User: The target is a LytTR family transcriptional regulator from Chitinophagaceae.

Target sequence: MLKPFFVYQNKILIRINPEELVCLVAEKNYTKLFLTHKRYYLVRSTLTGILKKLPPEMFIKVHRAYAVSIFFMDKVDRDQLEIGGQSVPISRRYYTSVIEQLNIIE

Starting nanobody, numbered sequentially: QVQLVEYGGGSVQAGGYLRLSCVASGSLSGFFWAGWYRQAPGKERELVASIDKGGITDYADSVKGRFTISRDNAKNTVYLQMNSLKPEDTAVYYCAANGVLQPDEDYWGQGTQVTVSS

A model of the two together, with the target as the first chain:
């Protein structure tokens, strides 16, 4: 069972189960955490900082501004992936690392 | 551009059944989340049932055990099976969908009337 993590929203701690976290998107002043069921949270922390609190085998940084849950990745191409039916970029810098983190059957 | 169209509304006696369909004009596979809302006269629109692309569902307490949402991405359709209907289920039912990265940018159908008489 995965340990939940907590984020502040308006000075109240909100519990988040990692299994419900789909995608993280870095913005200037916060990181957006997109979850199942139309939920999202704005967290005043860096993408890298948040990832240190998450299971490293579940979340892959694919771009300086994007990290994604492997459980919601549908397709992975050289310069983009599909997550939840939507396209997210993979920067060239991260492509090799992304492929190395996937369980690929050849 | 995606449009949603609801089908299957109508009038039924209490205890009856209806199945609503929501058909997308474009690909439903581009929508992570889909749901059914309802709005009775003089009341606020409320979420009745939802389903994400992975098949995870959620239901309002008032319909649990009676309503079932399902999704067929190949047919671009979301269904709401409504069993054991009650007069308080009378409302206009709306289909809605959005992408995972745009949870506040819903696409809406125009609604279908469901009337349950005692």
């Amino acid at each position: 069972m995965l340990k939940p993590f907590f984020v502040y929203q308006n000075k109240i701690l909100i519990r988040i189960n990692p299994e419900e976290l789909v995608c993280l998107v870095a913005e200037k002043n916060y990181t957006k955490l997109f979850l199942t069921h139309k939920r999202y949270y704005l967290v005043r922390s860096t993408l890298t900082g948040i990832l240190k609190k998450l299971p490293p085998e579940m979340f892959i940084k694919v771009h300086r501004a994007y990290a994604v849950s492997i459980f919601f990745m549908d397709k992975v191409d050289r310069d983009q992936l599909e997550i939840g039916g939507q396209s997210v970029p993979i920067s060239r810098r991260y492509y090799t690392s992304v492929i190395e983190q996937l369980n690929i059957i050849e | 551009q995606v449009q949603l169209v609801e089908y299957g509304g109508g009038s039924v006696q209490a205890g009856g059944y209806l199945r609503l369909s929501c058909v997308a004009s474009g690909s439903l596979s581009g929508f992570f989340w889909a749901g059914w809302y309802r709005q009775a006269p003089g009341k606020e629109r409320e979420l009745v049932a939802s389903i994400d692309k992975g098949g995870i569902t959620d239901y309002a307490d008032s319909v649990k055990g009676r309503f079932t949402i399902s999704r067929d991405n190949a047919k671009n359709t979301v269904y709401l099976q409504m069993n054991s209907l009650k007069p308080e289920d009378t409302a206009v039912y709306y289909c809605a969908a959005n992408g995972v990265l745009q949870p506040d940018e819903d696409y809406w159908g125009q609604g279908t009337q469901v009337t349950v008489s005692s």

Model: Every structure and effect here comes from computed predictions, not measurements.

User: How does D52T change binding? The binder's D52, in CDR2, only grazes the target's T36.

Model: Predicted binding erodes sharply, and the mutant has no reliable placement on the target. So slight a contact doesn't explain the loss, and the starting design stays.

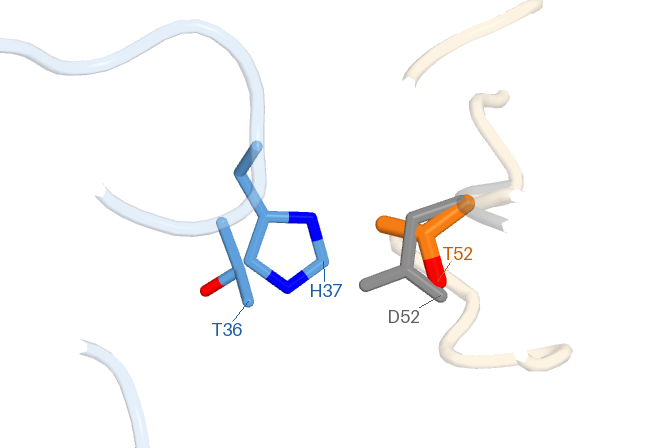
D52T overlaid on the earlier pose near T36 and H37, with the old side chain gray, the new one orange and target residues blue. Each close-up shows one of several predicted models, with close polar atoms joined by dashes; a bond that most other predictions lack is treated as absent in the text.

User: Good or bad for binding: D58S? This CDR2 aspartate brushes the target's H37.

Model: Neither, by prediction. Serine brushes H37 too. The binder's D52 gains a hydrogen bond to the H37 backbone and its V100 meets the target's I83, but its K53 loses a salt bridge to the target's D74. These changes may cancel, and the mutation isn't kept.

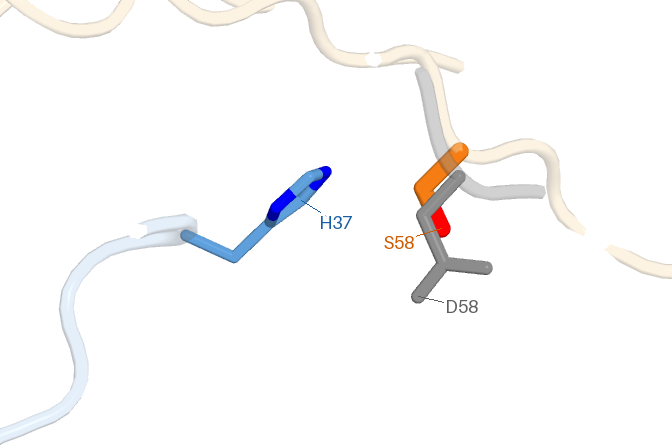
D58S beside the target's H37.

User: Is Q102H a help, a hindrance or neither? Q102, in CDR3, hydrogen-bonds to the target's Q86.

Model: A major predicted hindrance, leaving the binding position uncertain, so it is dropped. A rigid histidine ring may be unable to reproduce the bond that flexible glutamine makes.

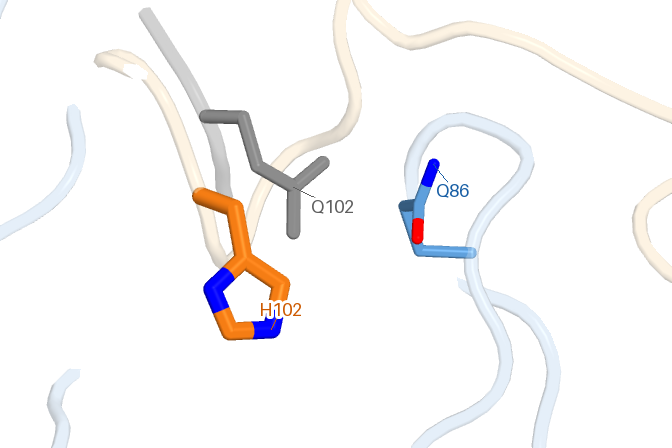
Q102H with the target's Q86.

User: Should G30N with D52Y keep, gain or lose binding? G30, in CDR1, skims the target's G84 and G85, while D52 grazes T36.

Model: It is expected to lose a great deal, with no dependable docking. Tyrosine might crowd the T36 loop, but the two effects can't be separated. Neither mutation stays.

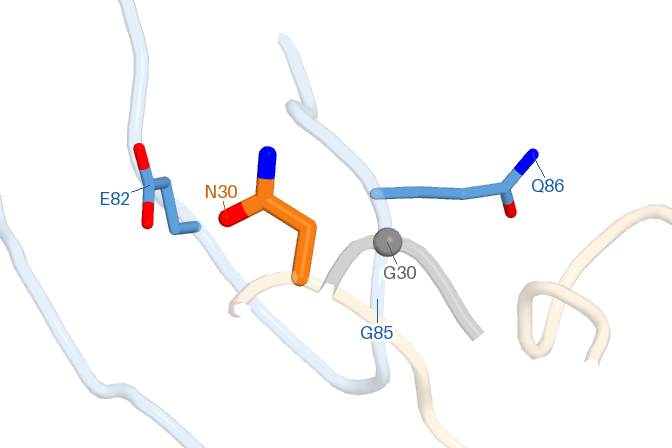
G30N near the target's E82, G85 and Q86.

User: Would G30R with V100L strengthen the grip? G30 skims G84 and G85. V100, in CDR3, rests against the target's V22, and its backbone hydrogen-bonds to Q86.

Model: Yes, the predicted grip strengthens, making this the best design so far. L100 keeps both contacts and also reaches the target's F34 and I83, while R30 only skims G84, G85 and Q86. Elsewhere, the binder's I56 gains contact with T36, and its P103 loses contact with the target's K38. The longer leucine plausibly fills a hydrophobic patch better, though neither mutation is tested alone.

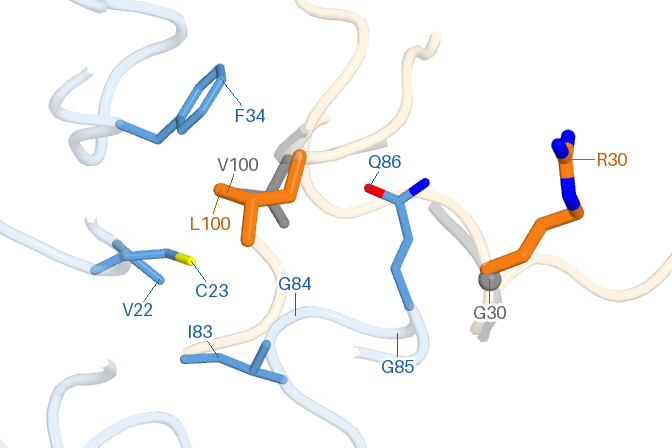
V100L and G30R with the target's V22, F34, I83 and G84 to Q86.

User: What do L100K and D104N together do to binding? L100 covers that patch, and D104, also in CDR3, hydrogen-bonds to the target's Y40.

Model: They erode it badly in the prediction, and no convincing complex emerges, so both are dropped. Burying a lysine charge among V22, F34 and I83 is probably costly, though asparagine could also weaken the bond to Y40.

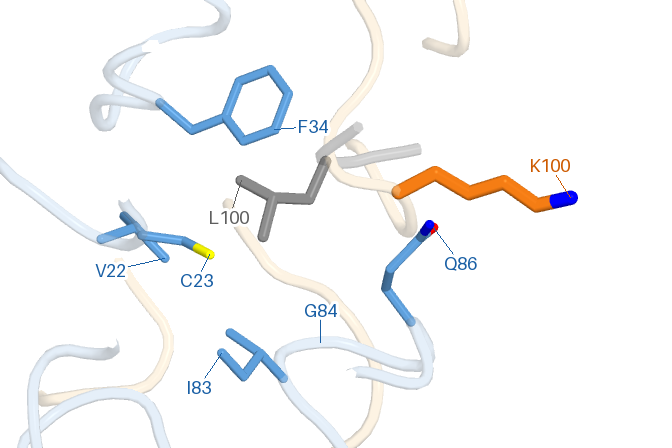
L100K among the target's V22, F34 and I83.

User: Is W33D good or bad? W33, in CDR1, lies against the target's H37 and K38.

Model: Very bad for predicted binding, with no trustworthy placement, so W33 stays. The mutation removes a broad ring and adds negative charge to a binder face already carrying D52 and D58, which may be unfavorable.

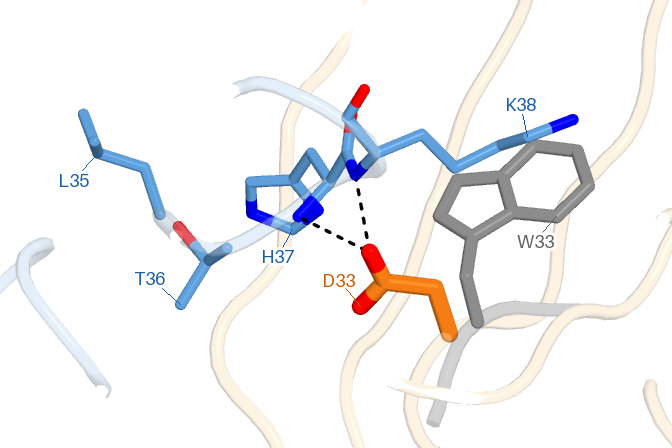
W33D beside the target's loop from L35 to K38.

User: What is your verdict on F31Y? F31, in CDR1, has only a glancing contact with the target's G84.

Model: A predicted hindrance, and it isn't kept. The docking becomes uncertain, and the contacts don't explain why one added hydroxyl matters.

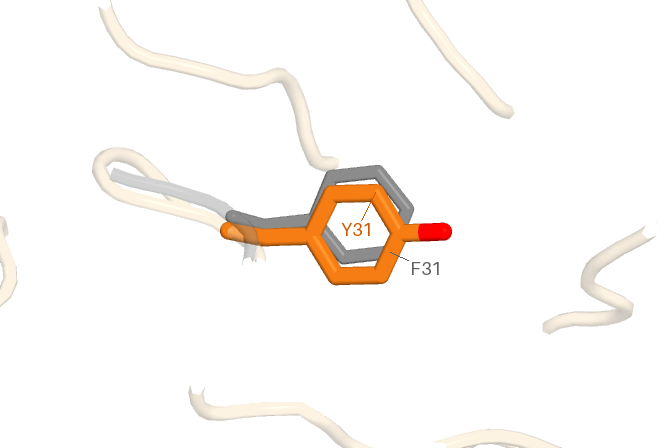
F31Y, with no target residue close enough to draw.

User: Does F31Y paired with L101I keep, gain or lose binding? F31 glances off G84. L101, in CDR3, presses against the target's F34 and Q86, with a backbone hydrogen bond to Q86.

Model: It is expected to lose heavily, without a credible placement, so both are discarded. The drop exceeds that of F31Y alone, suggesting that isoleucine, which branches next to the backbone, fits poorly here.

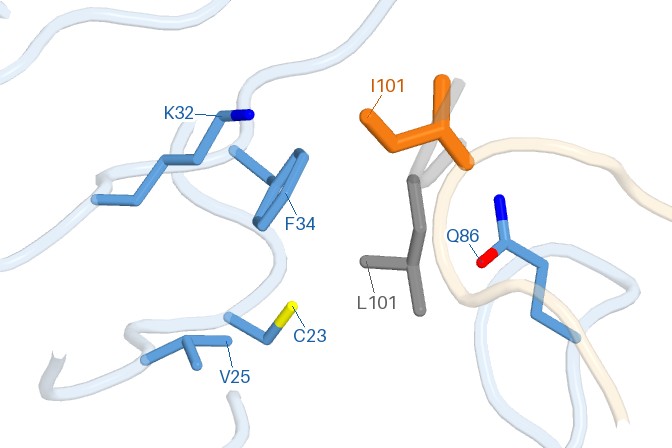
L101I near the target's C23, V25, F34 and Q86.

User: Would L100I with D106L tighten the hold? L100 contacts V22, F34 and I83 and bonds to Q86 through its backbone. D106, in CDR3, forms a salt bridge with the target's K38.

Model: No, the modelled hold is far weaker and its geometry unclear. Leucine cannot make that salt bridge, and isoleucine reshapes the hydrophobic contact. Either could be responsible, and neither is kept.

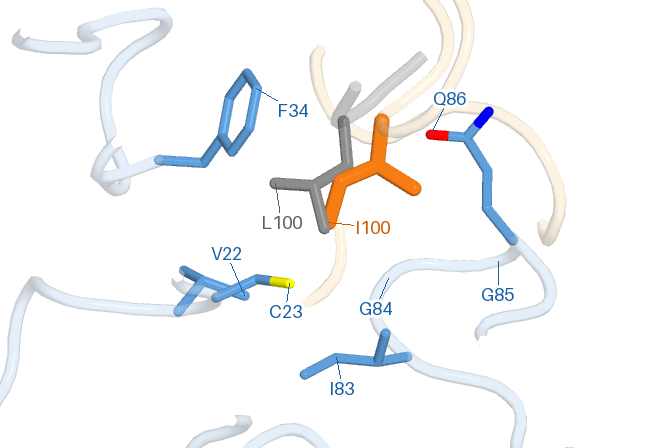
L100I overlaid on the earlier pose near the target's V22, F34 and I83.

User: How does F32L affect binding? F32, in CDR1, nestles against the target's V22, T36, F72 and G84.

Model: Predicted binding falls steeply, with no settled docking, so F32 stays. Leucine is hydrophobic too, but probably lacks the flat breadth to span those residues.

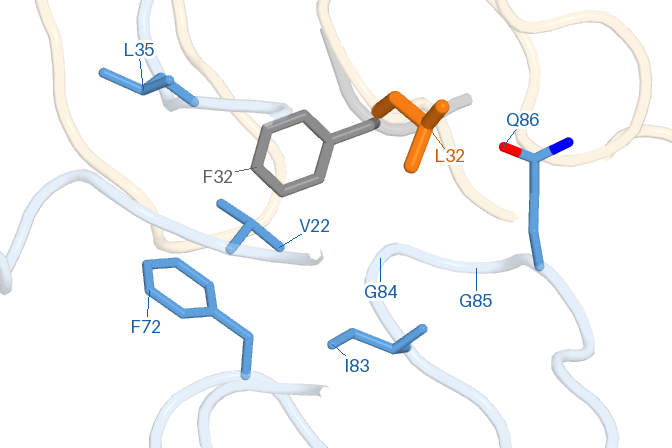
F32L overlaid on the earlier pose near the target's V22, F72 and G84.

User: Good or bad: D52T with D58K? In the best design so far, D52 grazes T36 and H37, and D58 leans on H37.

Model: Good, by prediction, and both carry forward. T52 sits firmly against T36, and K58 still leans on H37. The binder's I56 shifts from T36 and H37 to the target's F72, and P103 regains K38. Since D52T does badly alone in the starting design, its fit seems to depend on K58, the earlier R30 and L100, or both.

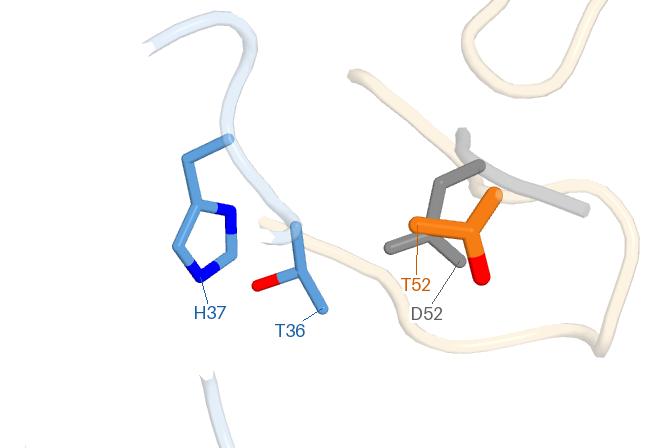
D52T beside the target's T36 and H37.

User: Does L100T help, hinder or neither? L100 now contacts V22 and I83, with its backbone bonded to Q86.

Model: It hinders predicted binding greatly, leaving the complex poorly defined, and is dropped. Threonine is shaped like the original valine but carries a hydroxyl, so this patch appears to need a nonpolar partner.

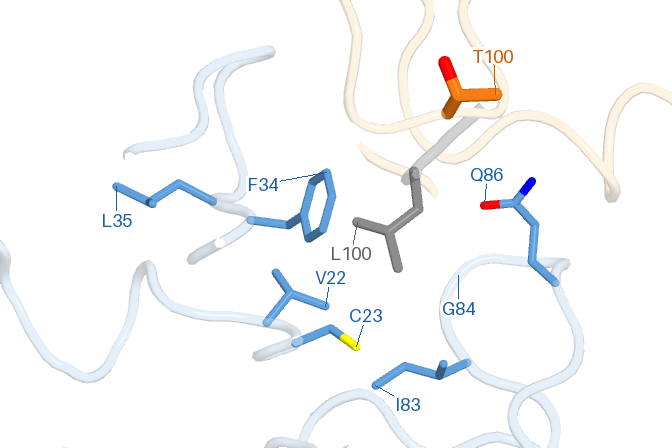
L100T overlaid on the earlier pose near the target's V22, F34 and I83.

User: Should F32Y with Q102H keep, gain or lose binding? F32 meets V22, T36, F72 and G84, and Q102 hydrogen-bonds to Q86.

Model: A large loss is expected, with no reliable placement, so neither stays. Q102H is already damaging alone in the starting design, so this says little about tyrosine at 32.

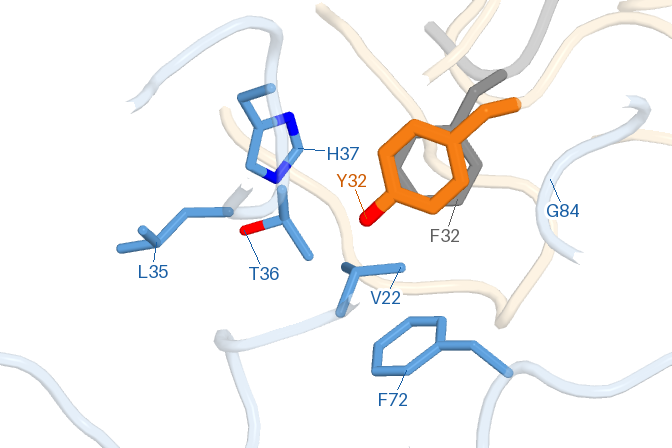
F32Y near the target's V22, T36, F72 and G84.

User: Would W33D strengthen the grip of the best design so far? W33 still lies against H37 and K38.

Model: Yes, the predicted grip is much stronger, and the mutation is kept. D33 stays against H37 and K38 and hydrogen-bonds to the backbone of both, while the binder's S50 now meets H37. A carboxylate is well suited to accepting bonds from backbone amides. Only T52 and K58 distinguish this from the earlier W33D mutant, so replacing those two aspartates may relieve repulsion or make room for D33 to settle.

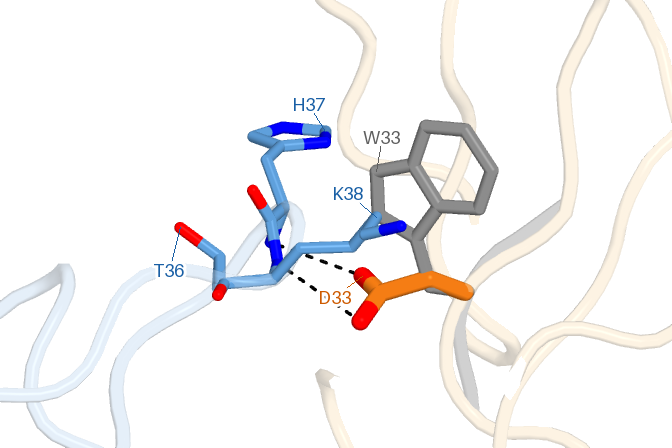
W33D beside the target's T36, H37 and K38.

User: How do F32W and I51L together change binding? F32 sits against V22, T36, F72 and G84, while I51, in CDR2, only brushes H37.

Model: They erode it severely in the prediction, with no convincing docking, and both are dropped. Tryptophan may be too large for the F32 site, but I51L could contribute.

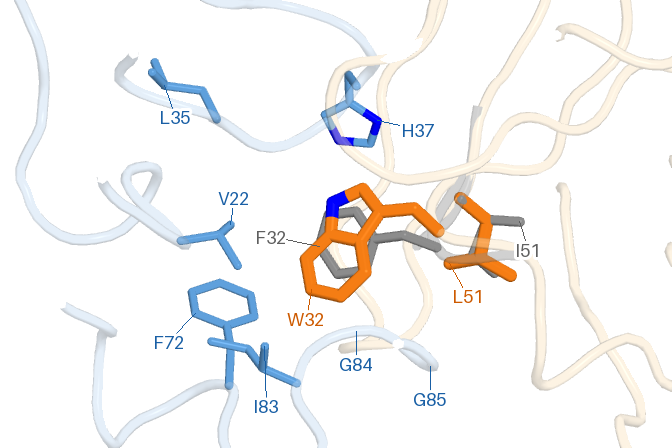
F32W and I51L overlaid on the earlier pose near the target's V22, H37, F72 and G84.

User: Is S50Q good or bad? S50, in CDR2, rests against the target's H37 and hydrogen-bonds to it.

Model: Very bad for modelled binding, leaving the placement in doubt, so S50 stays. Glutamine can hydrogen-bond too, but is probably too long for the space beside H37.

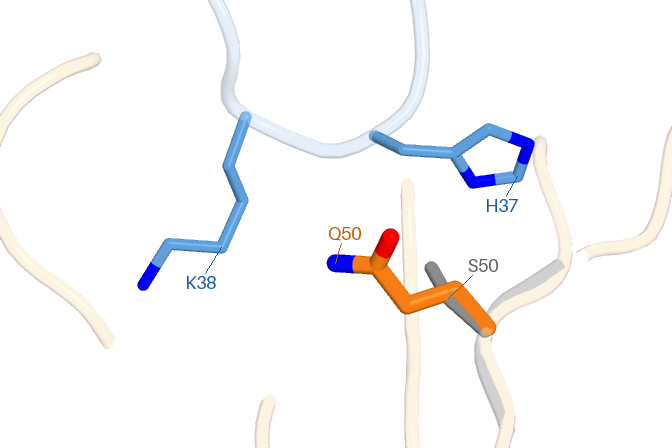
S50Q overlaid on the earlier pose near the target's H37 and K38.

User: Which design is best overall, and what does this target want?

Model: The best carries G30R, W33D, D52T, D58K and V100L. Its predicted binding is far better than the starting design's, and its interface is modelled with confidence.

Final sequence: QVQLVEYGGGSVQAGGYLRLSCVASGSLSRFFDAGWYRQAPGKERELVASITKGGITKYADSVKGRFTISRDNAKNTVYLQMNSLKPEDTAVYYCAANGLLQPDEDYWGQGTQVTVSS

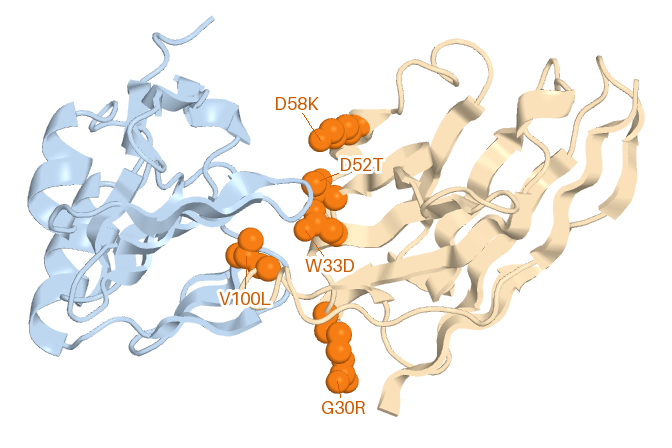
The final complex, with the target pale blue, the binder pale orange and side chains that differ from the start as orange spheres.

The predictions favor well-fitted hydrophobic side chains on the target's V22, F34, F72 and I83: phenylalanine at binder position 32 and leucine at 100 and 101, supported by I56 and P103.

At the target's loop from T36 to K38, they favor compact polar residues: D33 bonding to the backbone, S50 bonding to H37 and T52 against T36. K58 accompanies them, despite lying near the target's like-charged R39. D33 helps only with T52 and K58 in place, so a mutation here is worth retrying once its neighbors change.

The favored design also retains binder-to-target salt bridges from K53 to D74 and D106 to K38, and hydrogen bonds from D104 to Y40 and from Q102 and the L101 backbone to Q86, though most aren't tested individually.

The predictions argue against a polar residue at 100, leucine at 32, tyrosine at 31, histidine at 102, a long side chain at 50, and D33 alongside aspartates at 52 and 58.